Interviewer: This site on the ribosomal processing cysteine protease Prp from Oscillospiraceae mixes greasy helical side chains with charged strand and loop residues. A binder has to cover the former without stripping water from charges it cannot pair.

The target sequence is: MICADFFRNEHDRLVGFRITGHAGYADYGEDVCCASVSSAVMLTANTVTEAFKIKADVAVEENEIILRLENDSSEEGDKLILGLLTHLYFLAEEFSGRIKVTVRDN

The starting nanobody is: EVQLVESGGGLVQPGGSLRLSCAASGYTVSTYTNGWYRQAPGKGREFVAAIDTQGFTDYADSVKGRFTISRDNSKNTVYLQMNSLRAEDTAVYYCAAEYYPYDGKRYWGQGTQVTVSS

Computed backbone of the complex, before any changes:
Amino acid sequence: MICADFFRNEHDRLVGFRITGHAGYADYGEDVCCASVSSAVMLTANTVTEAFKIKADVAVEENEIILRLENDSSEEGDKLILGLLTHLYFLAEEFSGRIKVTVRDN
Amino acid sequence: EVQLVESGGGLVQPGGSLRLSCAASGYTVSTYTNGWYRQAPGKGREFVAAIDTQGFTDYADSVKGRFTISRDNSKNTVYLQMNSLRAEDTAVYYCAAEYYPYDGKRYWGQGTQVTVSS
């Protein structure tokens, strides 16, 4: 089960995300789901930090990827993160029961 | 245009009950996540309860077992039944709606005052 938590501030701007869980997949089908999510997450993080030069704290661990925007009023950062949220929602439909997308007020 | 109008607030003694209503227009309540939030004087707005498009509910720990969120699709209305009210439940209560999946927008009502006083 992959858990994708998206954080919004009091002004309804997305300010970060935390992607966790891809417990030890042993077969090919499970690897595809995890690879699809990881690719989308890294594309988003790289687009935020390298293409748009938006300052963000990024932490990448084996089972966890965290991004947090330094400026919580970034409109471009908000829309880039919303793009990832939308994409993971559609992946969750494709990989039924494997991905949970949640928005949190923080 | 999405509009949310709360009603049902008032003054009540501790241990009493109130039912809040949120009349929605501009969207169908069954197609959005609907929620209740509250704000006490000098404090930030806090989550109280939500009901999603599939009818699953969620509650803040401070209100579990006392408050019940529900909806009536035929009246396009969301409710918050508040039982066993306490002084700390005193706040302005706001209903809110957001699309699922979240699309960057949340709609708010104007609020209704709930006062729990002995």
């Amino acid at each position: 089960m992959i858990c994708a938590d998206f954080f919004r501030n009091e002004h309804d701007r997305l300010v970060g995300f935390r992607i966790t869980g891809h417990a030890g997949y042993a077969d090919y089908g499970e690897d595809v789901c995890c690879a699809s999510v990881s690719s989308a997450v890294m594309l988003t993080a790289n687009t935020v930090t390298e293409a748009f030069k938006i300052k963000a704290d990024v932490a990448v661990e084996e089972n966890e990827i965290i991004l947090r925007l330094e400026n919580d009023s970034s409109e471009e950062g908000d829309k880039l993160i919303l793009g990832l949220l939308t994409h993971l929602y559609f992946l969750a439909e494709e990989f039924s029961g494997r991905i949970k997308v949640t928005v949190r007020d923080n | 245009e999405v509009q949310l109008v709360e009603s049902g607030g008032g003054l009540v003694q501790p241990g009493g009950s109130l039912r809040l209503s949120c009349a929605a227009s501009g969207y169908t309540v069954s197609t959005y996540t609907n929620g209740w939030y509250r704000q006490a004087p000098g404090k930030g707005r806090e989550f109280v309860a939500a009901i999603d498009t599939q009818g699953f509910t969620d509650y803040a720990d401070s209100v579990k077992g006392r408050f019940t969120i529900s909806r009536d699709n035929s009246k396009n209305t969301v409710y918050l039944q508040m039982n066993s009210l306490r002084a700390e439940d005193t706040a302005v209560y706001y209903c809110a709606a957001e699309y699922y999946p979240y699309d960057g927008k949340r709609y708010w009502g104007q609020g209704t005052q709930v006062t729990v006083s002995s």

Designer: All structures and binding changes here come from computer predictions rather than experiments. The nanobody engages mostly through its CDR3 loop, and every substitution is in the nanobody.

Interviewer: What does Y100D/Y102N/R106K do in CDR3?

Designer: Predicted affinity falls. Originally, Y100 rests against target helix residue Y89, while Y102 contacts the target's R8, L14, L85 and V103. The mutant cannot be placed reliably, but small polar groups probably cover that surface poorly.

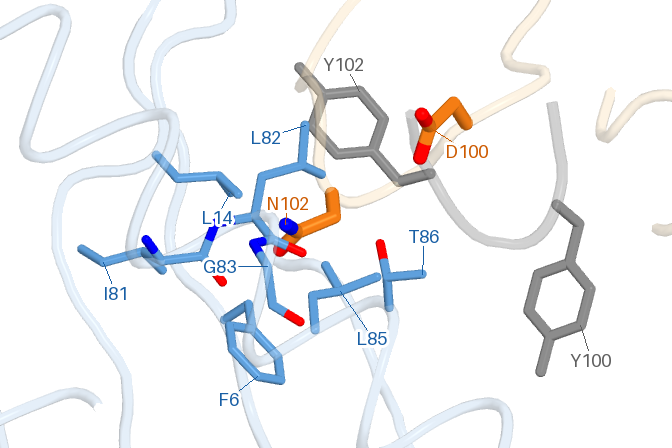
Y102N and Y100D are overlaid on the earlier pose near target L14, L82 and L85, with old side chains gray, new ones orange and target residues blue. In every panel, a dashed line is a polar contact in that particular model; the text counts only contacts that most of the models share.

Interviewer: And Y100L/R106S?

Designer: It is a far poorer predicted binder, with no dependable pose. Leucine stays hydrophobic, but serine cannot reproduce the salt bridges from R106 to target D12 and D105, which may contribute.

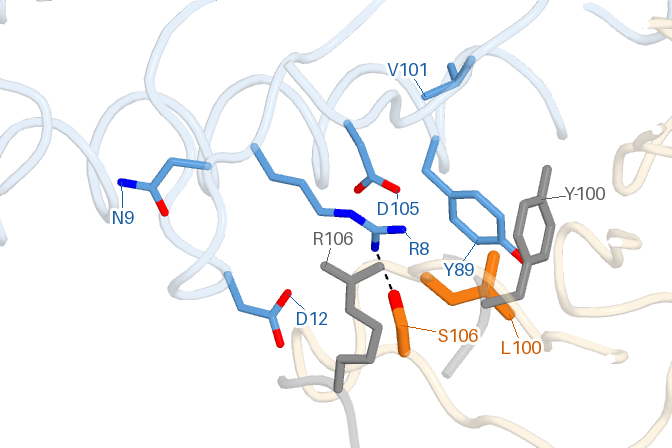
R106S and Y100L appear with target R8, D12, Y89 and D105.

Interviewer: What about Y100F/P101T?

Designer: Predicted affinity is lower. Both original residues lean on target Y89, and the new contacts are uncertain. Phenylalanine drops a hydroxyl, while threonine releases proline's backbone constraint. Either could matter.

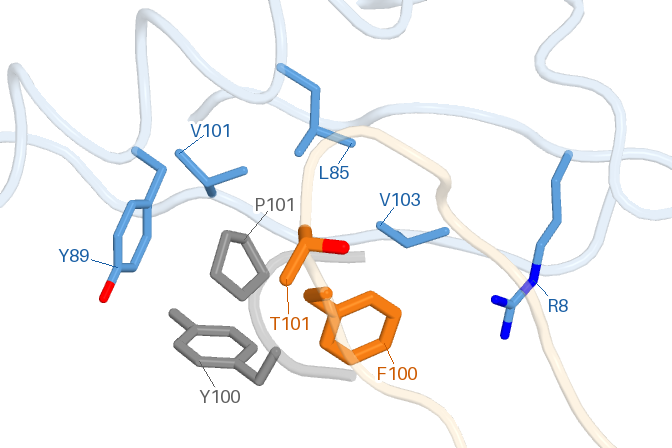
Y100F/P101T is overlaid on the earlier pose beside target L85 and Y89.

Interviewer: How does P101L/R106K fare?

Designer: Predicted affinity falls sharply, and the placement is unreliable. Leucine adds bulk where proline met target Y89. Lysine keeps the charge but lacks arginine's broad guanidinium group, which may help span two target aspartates.

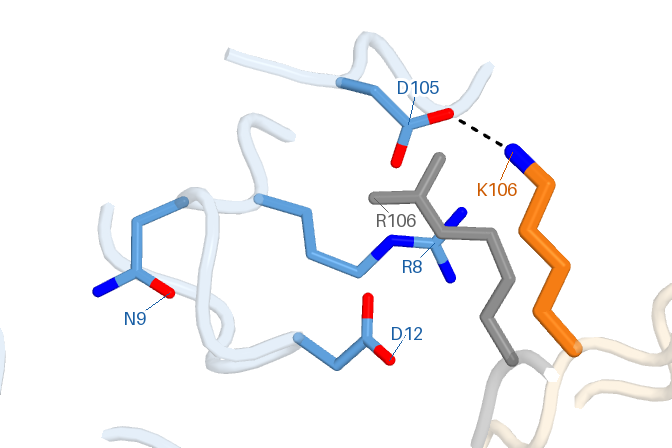
R106K is shown with target R8, D12 and D105.

Interviewer: And P101A/D103E?

Designer: The pair is predicted to be harmless, without a gain, so the start remains the running best. A101 keeps target Y89 and adds F90, while E103 only grazes target L82, as aspartate did. The binder shifts: its T53 meets target Y89, and its F56 meets target M1 and G97. Meanwhile, framework Y37 loses its hydrogen bond to target D105, and Y102 loses both target R8 and its hydrogen bond to D12's backbone. Gains and losses may cancel.

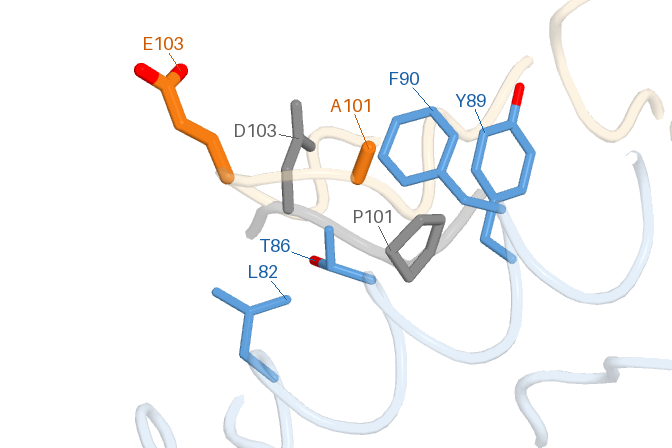
P101A/D103E appears near target L82, Y89 and F90, with the old binder overlaid on the new pose.

Interviewer: What happens with E98H/Y102D?

Designer: It is predicted to weaken binding. In CDR3, E98 forms a salt bridge with target R8, which a mostly neutral histidine is unlikely to replace. The Y102 ring disappears too, and no trustworthy pose emerges.

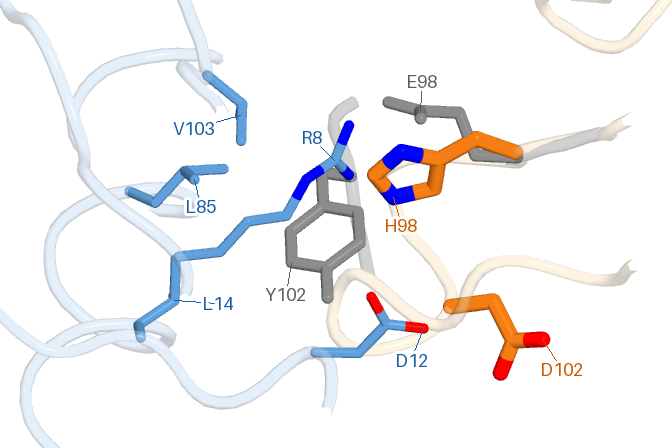
Y102D and E98H are overlaid on the earlier pose near target R8, D12 and L14.

Interviewer: And Y100R/Y102D/R106K?

Designer: Predicted affinity is much lower. Two tyrosines that cover largely nonpolar surface become charged. The arrangement is unresolved, but burying unpaired charges would plausibly be costly.

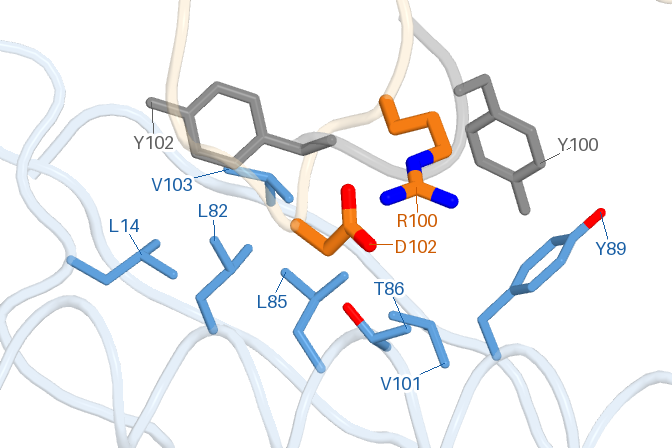
Y102D and Y100R are set on the earlier pose beside target L14, L85 and Y89.

Interviewer: How about Y102D/R106Y?

Designer: That is predicted to be very harmful. With no credible pose, I can only infer that adding an acid and removing a positive charge suits the area around target D12 badly.

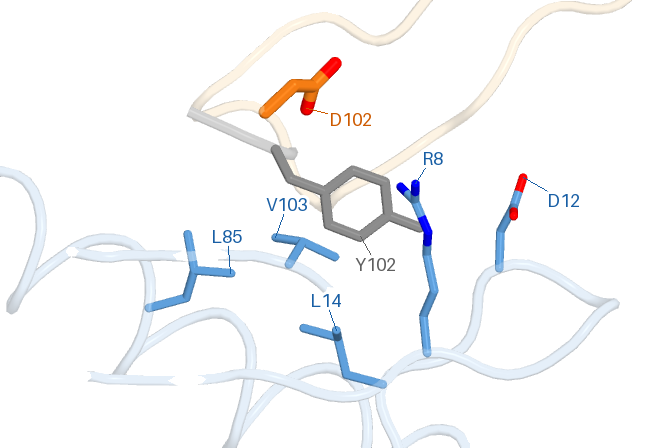
Y102D is superimposed on the earlier pose among target R8, D12 and L85.

Interviewer: What does Y100R/Y102L give?

Designer: A poorer predicted binder, whose position is uncertain. Leucine could suit the target's leucines, but it has no hydroxyl for hydrogen bonding. Arginine may also be a worse partner for target Y89.

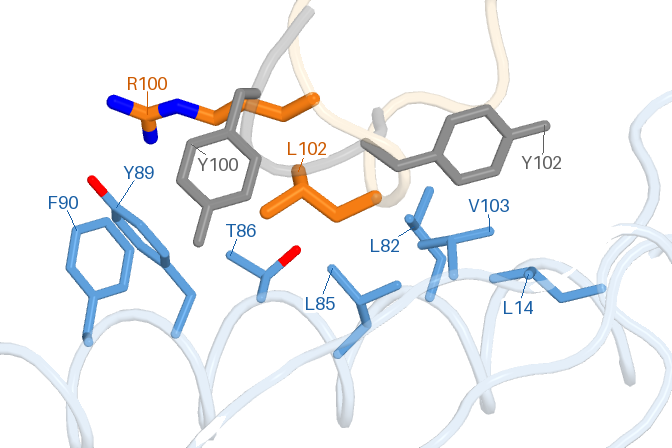
Y102L and Y100R are overlaid on the earlier pose near target L85, Y89 and V103.

Interviewer: And the aromatic pair Y102W/R106Y?

Designer: Predicted affinity falls steeply. Tryptophan may be too large for the space Y102 fills, and tyrosine cannot make R106's salt bridges. There is no reliable pose to check either idea.

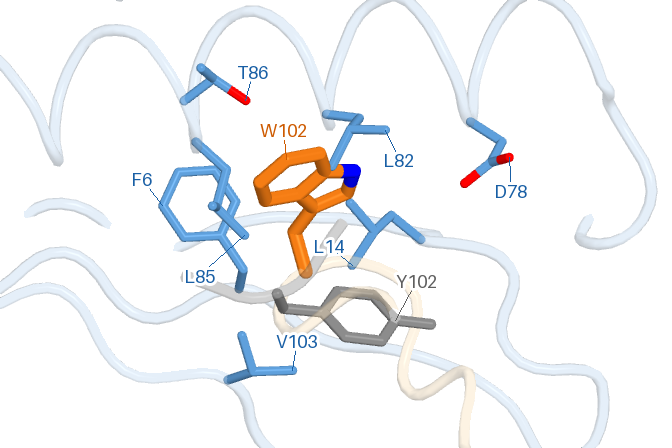
Y102W is set on the earlier pose among target L14, L85 and V103.

Interviewer: What about P101F/D103K?

Designer: It is predicted to weaken binding greatly. A large ring replaces the proline against target Y89, and a charge reverses near target L82. The new contacts are unknown, though crowding is plausible.

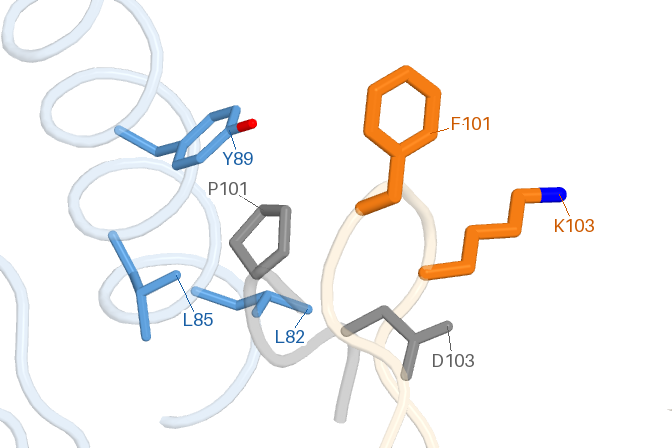
P101F/D103K is overlaid on the earlier pose beside target L82, L85 and Y89.

Interviewer: And E98Y/P101N/D103N?

Designer: Predicted affinity is far lower, with no settled placement. The mutant removes the acid paired with target R8 and puts a polar amide where proline met Y89, so several losses may add up.

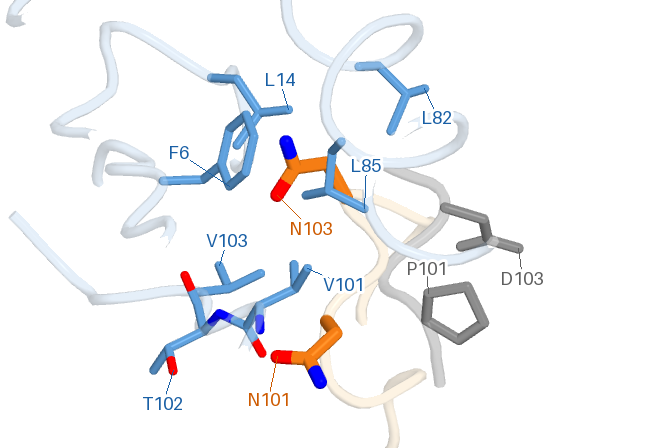
P101N and D103N are superimposed on the earlier pose near target L82, L85 and V103.

Interviewer: What happens with Q54S/Y100M?

Designer: Predicted affinity rises, and this becomes the running best. Position 54 in CDR2 has no consistent target contact before or after. M100 lies against target Y89, as tyrosine did. Its flexible, sulfur-containing chain may fit that ring better, but neither substitution is tested alone.

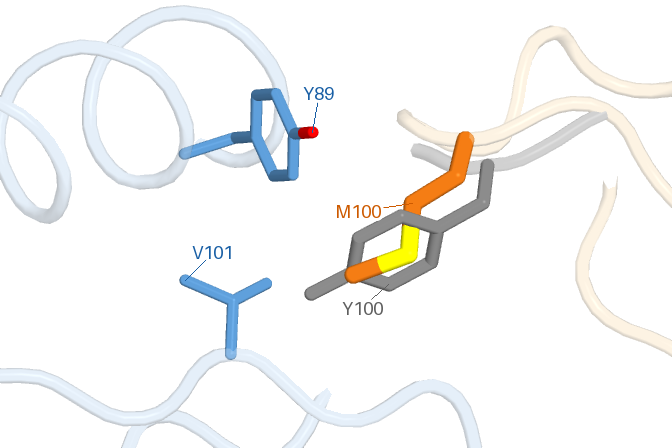
Y100M is shown with target Y89 and V101.

Interviewer: From there, what does M100Y/P101T do?

Designer: It makes a much poorer predicted binder. Both partners of target Y89 change, and the pose becomes unreliable. P101T has now accompanied two losses, which casts suspicion on it without isolating it.

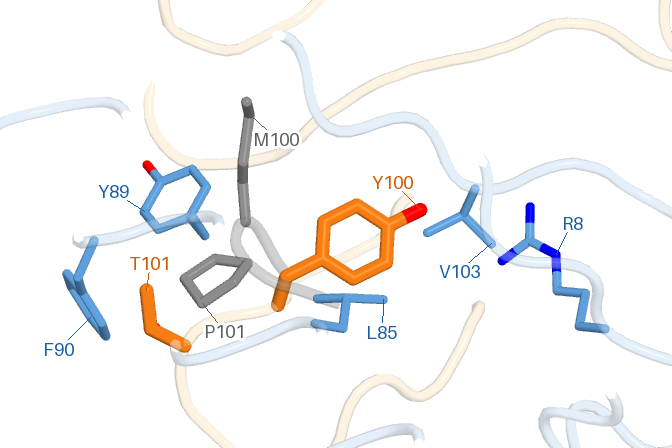
M100Y/P101T is overlaid on the earlier pose near target L85, Y89 and F90.

Interviewer: And F56Y/D58H/Y99K?

Designer: This is predicted to strengthen binding, and all three join the running best. In CDR2, Y56 rests against target K100, which phenylalanine only brushed. H58 lightly touches target T102, V103 and R104, where aspartate grazed only R104. Position 99 in CDR3 makes no lasting contact either way. The binder's D52 also gains a salt bridge to target K100, so closer engagement of this strand may explain the gain.

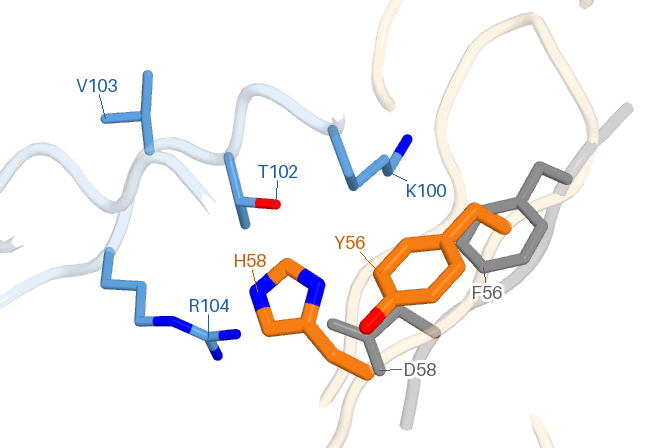
D58H and F56Y appear with target K100, T102, V103 and R104.

Interviewer: How does P101I/Y102A fare?

Designer: Predicted affinity falls a long way, leaving no convincing pose. Alanine probably cannot cover target L14, L85 and V103 as tyrosine does, and branched isoleucine may disturb the loop beside Y89.

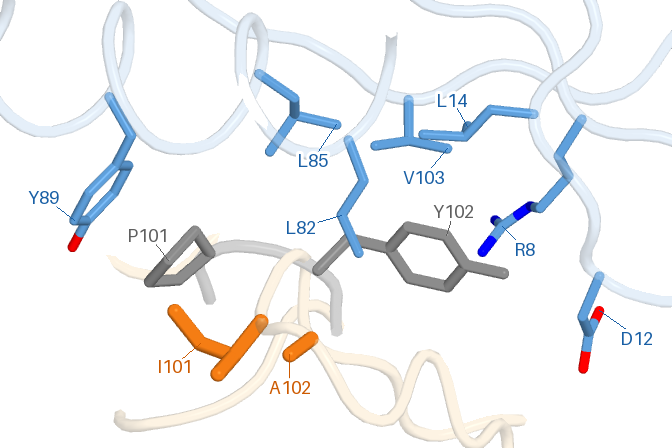
Y102A and P101I are set on the earlier pose near target L14, L85 and Y89.

Interviewer: What about D52S/Y56R/P101G?

Designer: It is predicted to be strongly harmful. The geometry is uncertain, but target K100 loses its acidic partner, and its aromatic neighbour becomes a like charge. Glycine may also loosen CDR3.

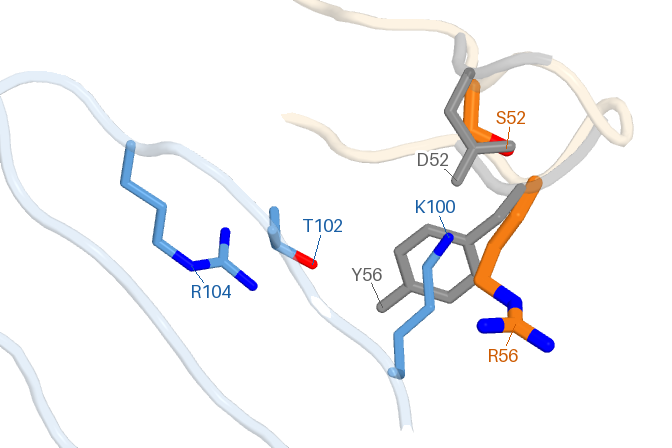
Y56R and D52S are overlaid on the earlier pose beside target K100, T102 and R104.

Interviewer: And P101T/Y102G/G104L?

Designer: Predicted affinity is much lower. In a shifted pose, CDR3's L104 sits against target L14 and L82, whereas glycine only skimmed D12. But T101 and G102 give up the old contacts and merely graze target F90 and L82, respectively. Binder Y37 also loses a hydrogen bond to target R8. The added leucine apparently cannot compensate.

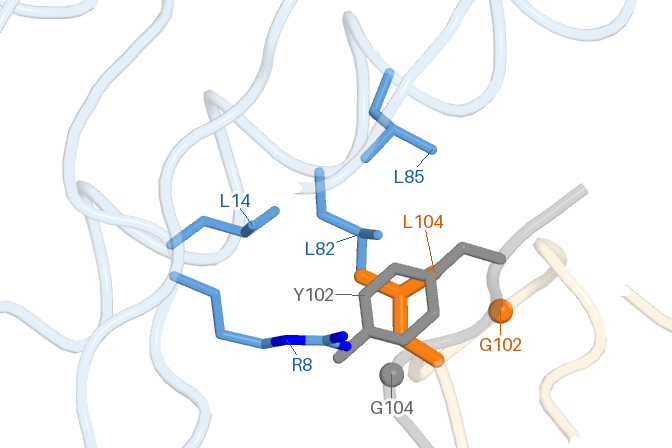
Y102G and G104L appear near target L14, L82 and L85, with the old binder overlaid on the new pose.

Interviewer: What does Y32W/Y56F do?

Designer: Predicted affinity is higher, making this the running best. Position 32 in CDR1 has no persistent target contact with either ring. The restored F56 stays against target K100, so that contact seems not to need the hydroxyl. The contacts do not explain the improvement.

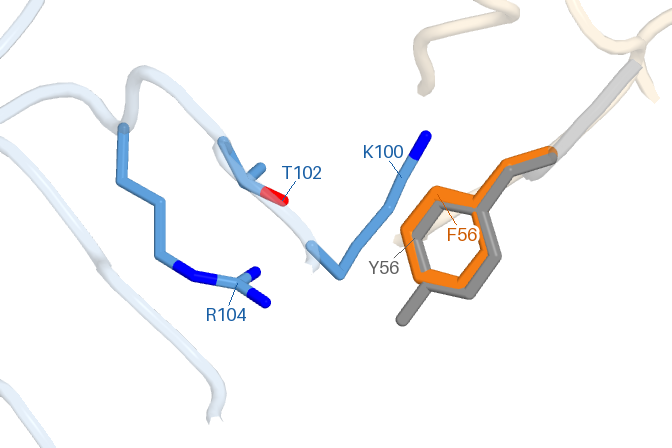
Y56F is shown with target K100, T102 and R104.

Interviewer: Which design is best overall?

Designer: That one, carrying Y32W/Q54S/D58H/Y99K/Y100M. It is a far better predicted binder than the start, though confidence in its interface is moderate.

Its sequence is: EVQLVESGGGLVQPGGSLRLSCAASGYTVSTWTNGWYRQAPGKGREFVAAIDTSGFTHYADSVKGRFTISRDNSKNTVYLQMNSLRAEDTAVYYCAAEKMPYDGKRYWGQGTQVTVSS

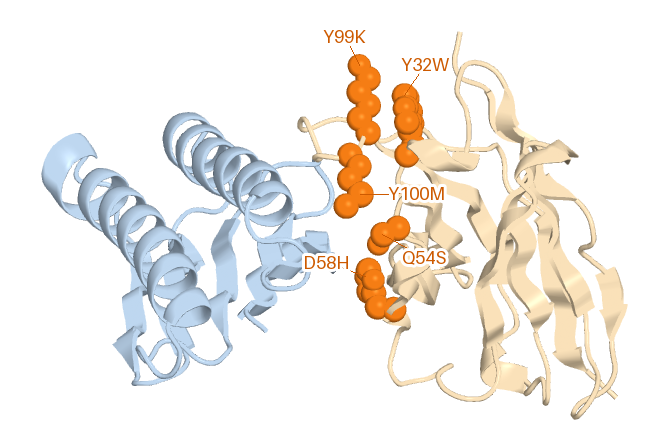
The final complex shows the target in pale blue and the binder in pale orange, with side chains that differ from the start as orange spheres.

Interviewer: What does this target want from a binder?

Designer: The predictions favor nonpolar contacts flanked by paired charges. In CDR3, they favor tyrosine at 102, covering target L14, L85 and V103 while hydrogen bonding to D12's backbone. Against target Y89, they favor methionine at 100 and a compact residue at 101, proline or possibly alanine.

Around these, binder E98 pairs with target R8, R106 with target D12 and D105, and D52 with target K100. An aromatic ring at 56 also covers that lysine, and framework Y37 hydrogen bonds to target R8 and D105.

The predictions argue against replacing Y102 or R106, putting charge at 100, adding bulk at 101, or removing the paired acids. Because the substitutions all come in groups, each single-position preference remains an inference.